A helical phenylalanine stood out at this site on the target, a DUF4287 domain-containing protein, because both helices of the starting 77-residue minibinder rested against it. All structures and binding outcomes here came from computational prediction, and none was measured.

Target sequence: MEGYQTQGGYSMNPKDMEKAIIRNLVDKTGRSLEQWLVVLRDTDLSRKRELKDYLKTVHGVGHFQAQTIVKFYFLD

Starting binder: SDLDDPNMTLEERIRTLRDSVKEFIKSAREIIRLIEEYRAAGGGEEGERLREKIMRDVNLLGVQALMMIYQVERILQ

Modelled complex:
Amino acid sequence: MEGYQTQGGYSMNPKDMEKAIIRNLVDKTGRSLEQWLVVLRDTDLSRKRELKDYLKTVHGVGHFQAQTIVKFYFLD
Amino acid sequence: SDLDDPNMTLEERIRTLRDSVKEFIKSAREIIRLIEEYRAAGGGEEGERLREKIMRDVNLLGVQALMMIYQVERILQ
């Protein structure tokens, strides 16, 4: 998907927002996306909400980071 | 993801937005603390490090705001 028109002069699509989150994951959480995916694979959790809650409650990962990590976990 | 998930209910979208707002506020407060540290450092290498981190964090806060605008648009359709 290429870019789309935004409102108020903000020009960022959902993929660009996700890239920004990923680019800052190490700074914000201490682990890269790939490292987080390994952590999730080592759990026995299989549901998106469970995985998000696990990241937030067990590892203190922020809401935006947890959302993005779990999305990519289910995308391969 | 949650931004593009057509199967999210209205209730789920509102809950997600609430969580986003809480995290945005938390992020903004942390930036303020970093600015206070920056002023206390008084320059040098630590001052430069803090300046760079503050600018990265402010830019990321802007991304978070855009994500919330998108979430609101999906709620209001």

That residue was target Phe64. The binder's first helix met it and the neighbouring His63, while the second also covered a hydrophobic target patch around Met12, Met17, Ala20 and Ile21 and formed salt bridges with target Asp27 and Lys28.

## Mutant 1: p.Gln64Glu/p.Met67Ile

With p.Gln64Glu/p.Met67Ile, predicted binding went up. Both second-helix positions kept their target partners: Phe64 for residue 64, and Met17, Ile21 and Phe64 for residue 67. The less flexible isoleucine may have suited that greasy surface, or the new charge may have helped, but neither was tested alone. Both changes were carried forward.

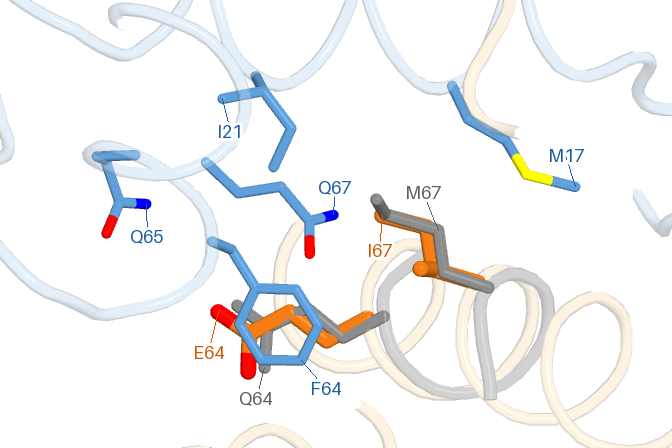
Binder changes p.Gln64Glu/p.Met67Ile, with old side chains in gray, new ones in orange, and target residues including Met17, Ile21 and Phe64 in blue. Each close-up shows one of several predicted models, with close polar atoms joined by dashes; the discussion ignores those that don't recur across predictions.

## Mutant 2: p.Arg56Tyr

With p.Arg56Tyr, the modelled association seemed to deteriorate sharply. Arg56, on the binder's second helix, had formed a salt bridge with target Asp27, which a neutral aromatic ring cannot reproduce. The mutant could not be placed reliably on the target, so the lost charge pair was only a likely explanation. Arginine stayed.

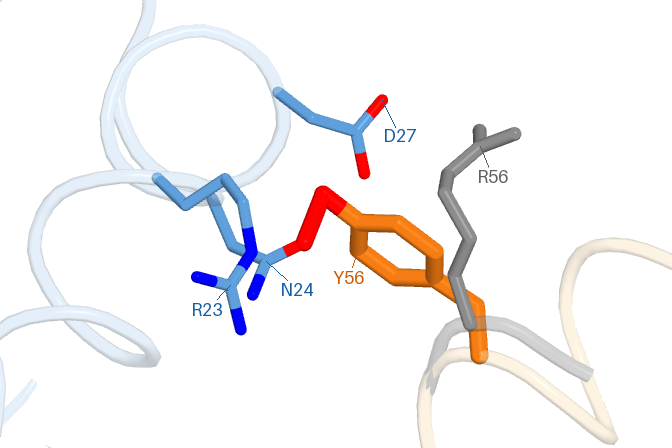
Binder change p.Arg56Tyr beside target Arg23, Asn24 and Asp27.

## Mutant 3: p.Val63Ile

The p.Val63Ile mutant was predicted to engage the target about as strongly as the best design so far. Valine on the second helix had touched target Met17 and Ala20, and isoleucine reached Met12 as well. The patch apparently had room for another carbon without rewarding it, so valine was retained.

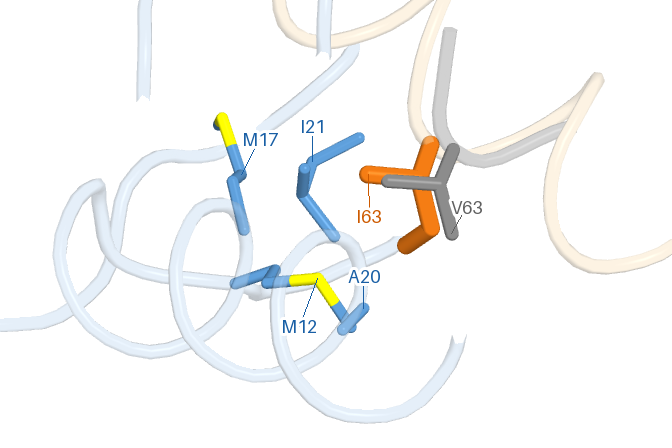
Binder change p.Val63Ile among target Met12, Met17, Ala20 and Ile21.

## Mutant 4: p.Leu66Pro

It seemed that p.Leu66Pro, placed in the best design so far, was highly unfavorable to predicted binding. Leucine had lain against target Tyr4 and Met12, whereas proline gave no trustworthy complex. Proline lacks a backbone amide hydrogen and probably disturbed the second helix, besides shrinking a hydrophobic contact. The change was dropped.

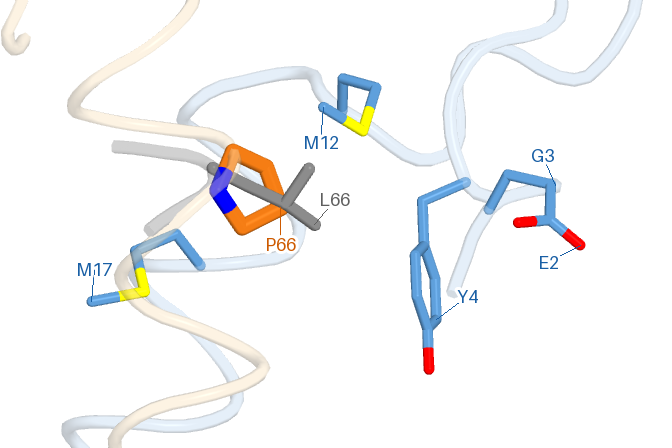
Binder change p.Leu66Pro near target Tyr4, Met12 and Met17.

## Mutant 5: p.Asp2Glu/p.Ile69Val

With p.Asp2Glu/p.Ile69Val present, the binder's grip was expected to stay about the same. In its N-terminal loop, Asp2 had grazed target Glu18 and Lys71, while the longer glutamate formed a salt bridge with target Lys52 and leaned on Gln67. Position 69, on the second helix, made no lasting target contact either way. Neither change was kept.

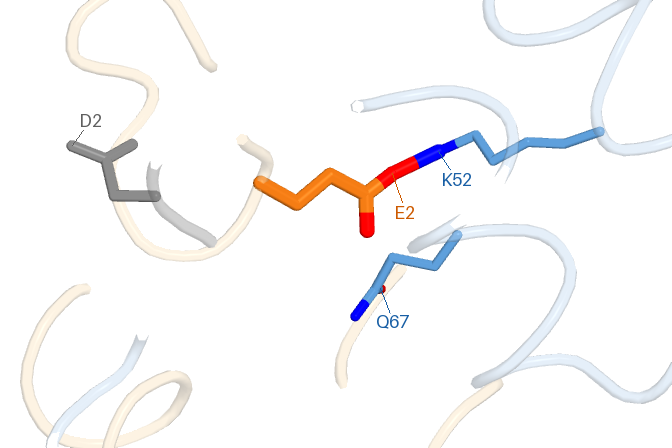
Binder change p.Asp2Glu with target Lys52 and Gln67, the old binder superimposed on the new pose.

## Mutant 6: p.Arg56His

For p.Arg56His, computed binding went down. Histidine hydrogen-bonded to target Asn24 but gave up the salt bridge with Asp27. As histidine is shorter and mostly uncharged, this result and the tyrosine one both suggested a need for a long, positive side chain here. Binder Arg56 remained.

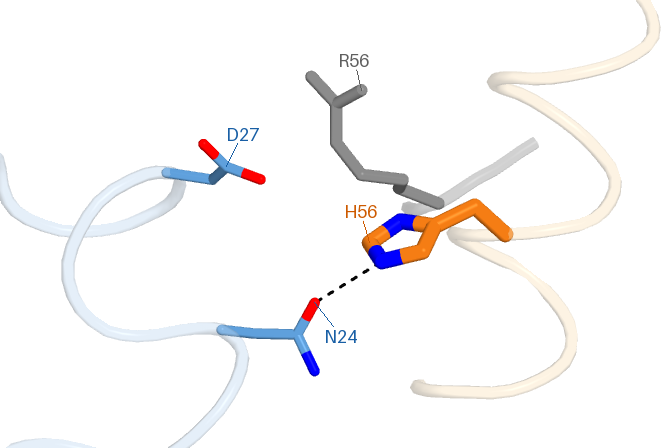
Binder change p.Arg56His next to target Asn24 and Asp27.

## Mutant 7: p.Ser20Met

With p.Ser20Met, the predicted association seemed to hold. The first-helix serine had hydrogen-bonded to target His63 and touched Phe64, and methionine kept only the Phe64 contact. Its larger nonpolar surface may have compensated for the missing bond. Serine was left in place.

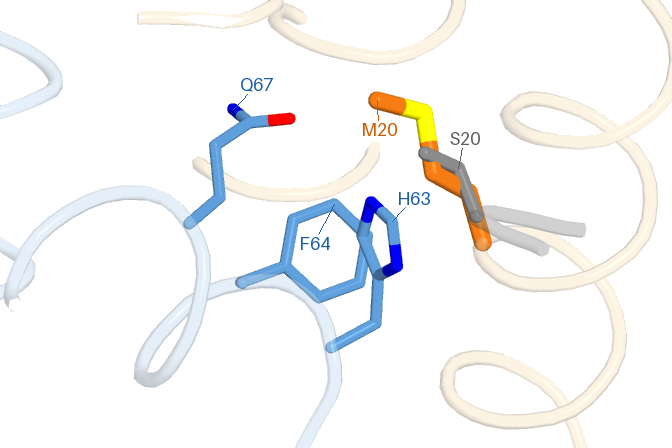
Binder change p.Ser20Met alongside target His63, Phe64 and Gln67.

## Mutant 8: p.Glu64Asp

The p.Glu64Asp mutant was modelled as engaging the target far less strongly than the best design so far. Binder Glu64 had rested on target Phe64, and with aspartate no dependable binding arrangement emerged. The charge was unchanged, which pointed to shorter reach or to aspartate's poorer fit within a helix. Glutamate stayed.

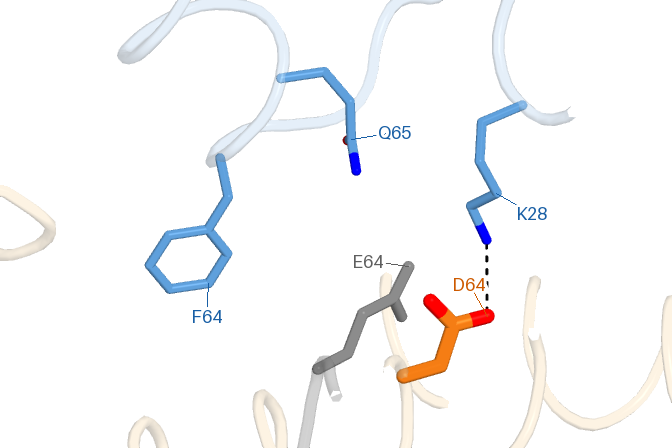
Binder change p.Glu64Asp with target Lys28, Phe64 and Gln65.

## Mutant 9: p.Glu12Lys

In the best design so far, p.Glu12Lys appeared very unfavorable to computed binding. Glu12, on the binder's first helix, had made a salt bridge with target Arg49. Reversing the charge plausibly turned attraction into repulsion, though the mutant's placement was too uncertain to show this. It was discarded.

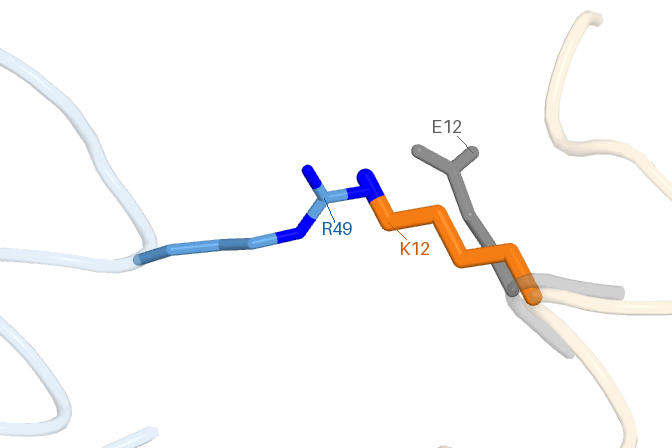
Binder change p.Glu12Lys near target Arg49, the mutant overlaid on the earlier design's pose.

## Mutant 10: p.Thr16Asn

Provided p.Thr16Asn was present, the binder's hold was predicted to tighten. Threonine on the first helix had only brushed target His63 and Gln67, whereas asparagine hydrogen-bonded to His63. Its amide extends farther than threonine's hydroxyl, which probably brought that partner within range. The change was carried forward.

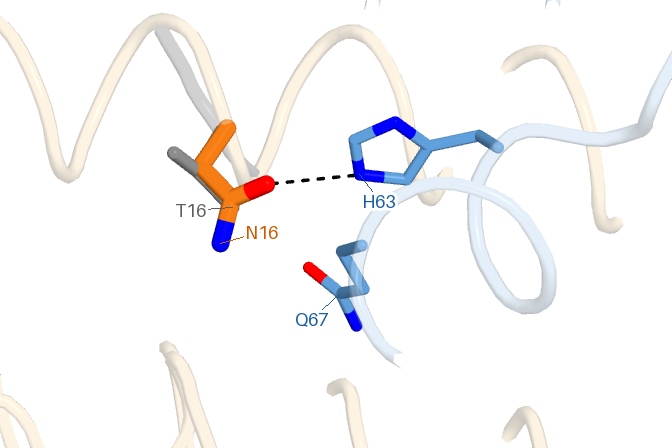
Binder change p.Thr16Asn beside target His63 and Gln67.

## Mutant 11: p.Asp2Ser/p.Glu23Asp

For p.Asp2Ser/p.Glu23Asp, predicted binding stayed put. In the best design so far, binder Asp2 now paired with target Lys48, while serine merely skimmed Glu18 and Lys71. On the first helix, Asp23 kept glutamate's contacts with target Gly62, His63 and Phe64 and added a hydrogen bond to the His63 backbone. Gains and losses may have cancelled, and the pair was not adopted.

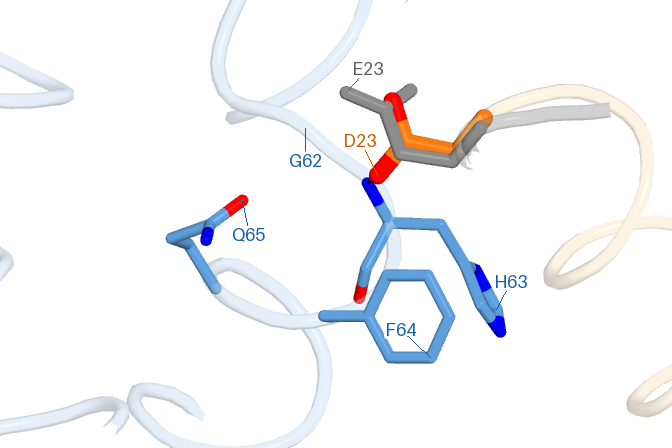
Binder change p.Glu23Asp against target Gly62, His63 and Phe64.

## Mutant 12: p.Leu66Val

With p.Leu66Val, the computed association seemed to deteriorate. Leucine had spanned target Met12 and Met17, but valine reached only Met17. Binder Leu3 also lost target Pro14 and Met17, and binder Ile67 lost target Ile21. The shorter, branched side chain probably seated the second helix less well, so leucine stayed.

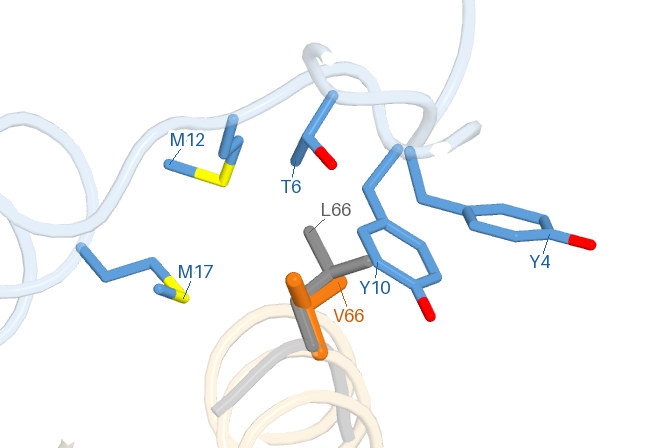
Binder change p.Leu66Val near target Tyr10, Met12 and Met17.

## Mutant 13: p.Glu23Asp

The p.Glu23Asp mutant was predicted to engage the target more strongly than the best design so far. Aspartate again added the hydrogen bond to the target His63 backbone, and binder Met68 gained contact with target Phe64, although binder Ser20 lost its bond to His63. The shorter side chain apparently positioned its carboxylate better. The change was kept, and the comparison implied that p.Asp2Ser had masked its benefit earlier.

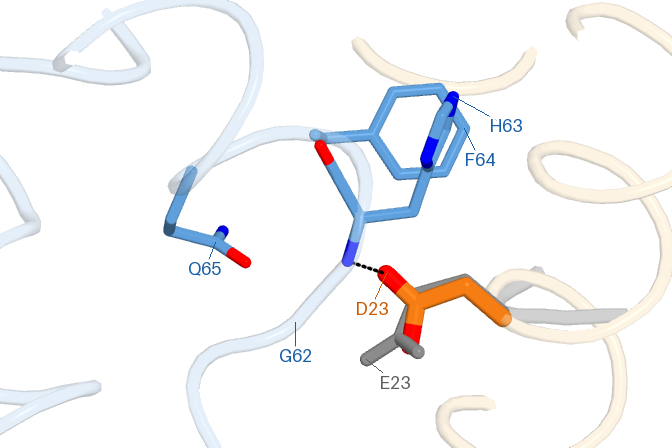
Binder change p.Glu23Asp with target Gly62, His63, Phe64 and Gln65.

## Mutant 14: p.Glu64Arg

It seemed that p.Glu64Arg was strongly unfavorable to modelled binding. Glutamate had lain against target Phe64, and the arginine mutant yielded no reliable complex. Extra bulk or a positive charge near target Lys28 could have been responsible. Together with the aspartate result, this suggested that length mattered, and perhaps charge too. Glutamate was retained.

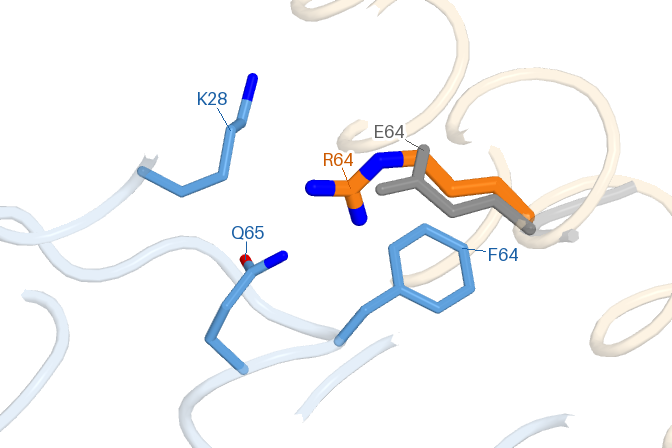
Binder change p.Glu64Arg near target Lys28, Phe64 and Gln65, the mutant overlaid on the earlier design's pose.

## Mutant 15: p.Ser27Asn/p.Arg51Phe

Once p.Ser27Asn/p.Arg51Phe was present, the binder's hold was expected to tighten. Ser27 on the first helix had made no consistent target contact, and asparagine only grazed target Phe64. Position 51 on the second helix had no steady target partner before or after. Binder Asp23 gained a hydrogen bond to the target Phe64 backbone, hinting at an indirect effect that could not be assigned to either change. Both were carried forward.

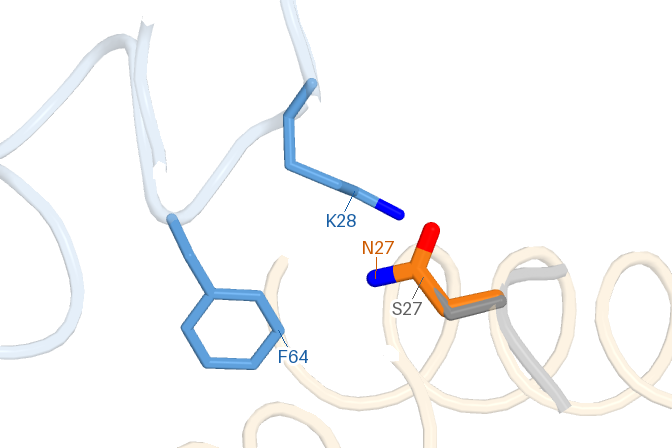
Binder change p.Ser27Asn beside target Lys28 and Phe64.

## Mutant 16: p.Asp2Tyr

For p.Asp2Tyr, computed binding stayed roughly level. The loop aspartate had only a glancing contact with target Lys71, while tyrosine rested on it and made backbone hydrogen bonds with target Glu18 and Lys71. Pinning down a mobile terminus may have cost as much as those contacts returned. The change was not kept.

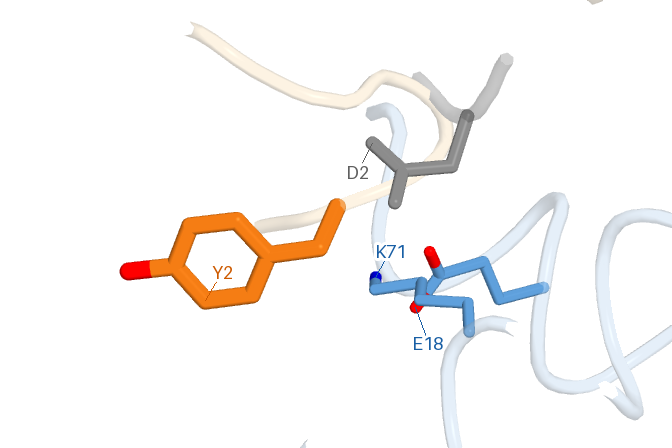
Binder change p.Asp2Tyr with target Glu18 and Lys71, the old binder superimposed on the new pose.

## Mutant 17: p.Asp2Trp/p.Met68Phe

With p.Asp2Trp/p.Met68Phe, the predicted association seemed to weaken. Where aspartate had brushed target Lys71, tryptophan spread over Phe64, Gln67, Thr68 and Lys71, hydrogen-bonding to Thr68. On the binder's second helix, however, Phe68 hardly reached target Phe64, against which methionine had nestled. Binder Asp5 also lost its salt bridge to target Lys48, and binder Ile67 its contact with target Ile21. Either ring could have unsettled the fit, and both were dropped.

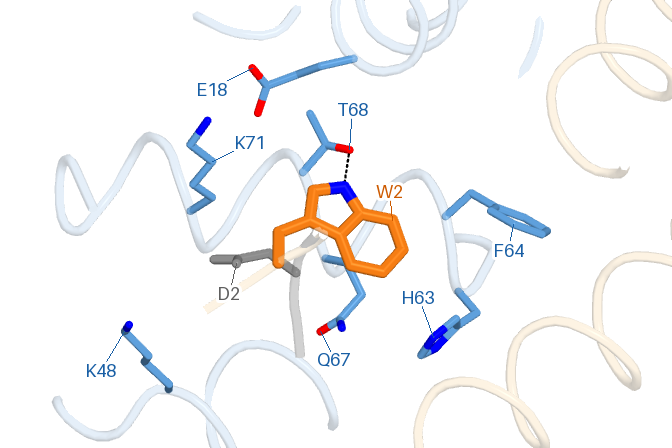
Binder change p.Asp2Trp among target Phe64, Gln67, Thr68 and Lys71.

## Mutant 18: p.Asp4Trp

The p.Asp4Trp mutant was computed to engage the target about as strongly as the best design so far. This loop position traded a faint touch on target Lys71 for packing against Gln67, a polar partner that probably offered the large ring little. Aspartate stayed.

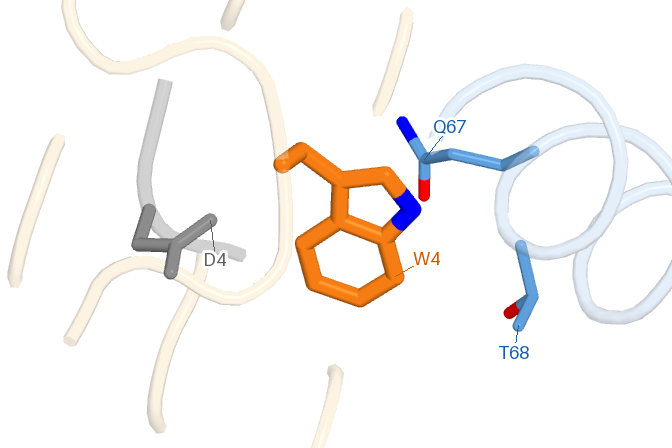
Binder change p.Asp4Trp near target Gln67 and Thr68, the old binder superimposed on the new pose.

## The resulting design and its lessons

The best design overall carried p.Thr16Asn/p.Glu23Asp/p.Ser27Asn/p.Arg51Phe/p.Gln64Glu/p.Met67Ile. It was predicted to bind far better than the start, with a confidently modelled interface.

Final binder: SDLDDPNMTLEERIRNLRDSVKDFIKNAREIIRLIEEYRAAGGGEEGERLFEKIMRDVNLLGVEALIMIYQVERILQ

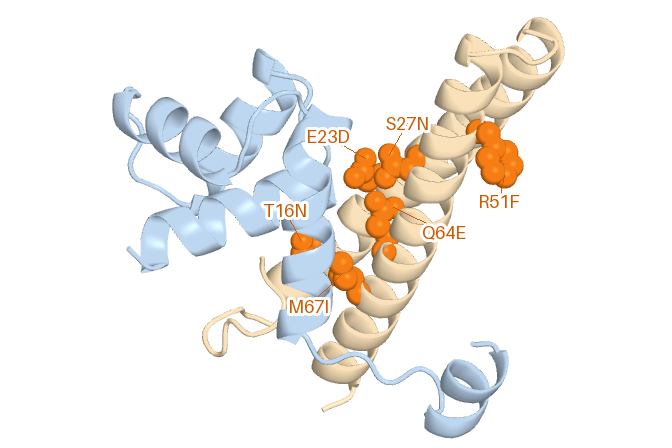
The whole final complex, with the target in pale blue, the binder in pale orange, and side chains that differ from the start as orange spheres.

On the binder's first helix, the predictions favored compact polar side chains: Asn16 hydrogen-bonding to target His63 and Gln67, and Asp23 to the backbone of His63 and Phe64. Target Phe64 was further enclosed by binder Ser20, Phe24, Glu64, Ile67 and Met68. Along the second helix, they favored aliphatic residues (Leu60, Val63, Leu66 and Ile67) over the target's hydrophobic patch, with leucine's reach at position 66.

Around that core, the predictions favored complementary charges, notably binder Arg56 opposite target Asp27, accompanied by salt bridges from binder Asp5, Asp19, Lys53 and Asp57 to target Lys48, Lys56, Asp27 and Lys28, respectively. Glutamate was also preferred to lysine at binder position 12, although its salt bridge was absent from the final interface.

The other binder changes to avoid, by these predictions, were tyrosine or histidine at 56, aspartate or arginine at 64, proline or valine at 66, and tryptophan at 2 combined with phenylalanine at 68. Extra contacts from larger residues in the N-terminal loop brought no predicted gain.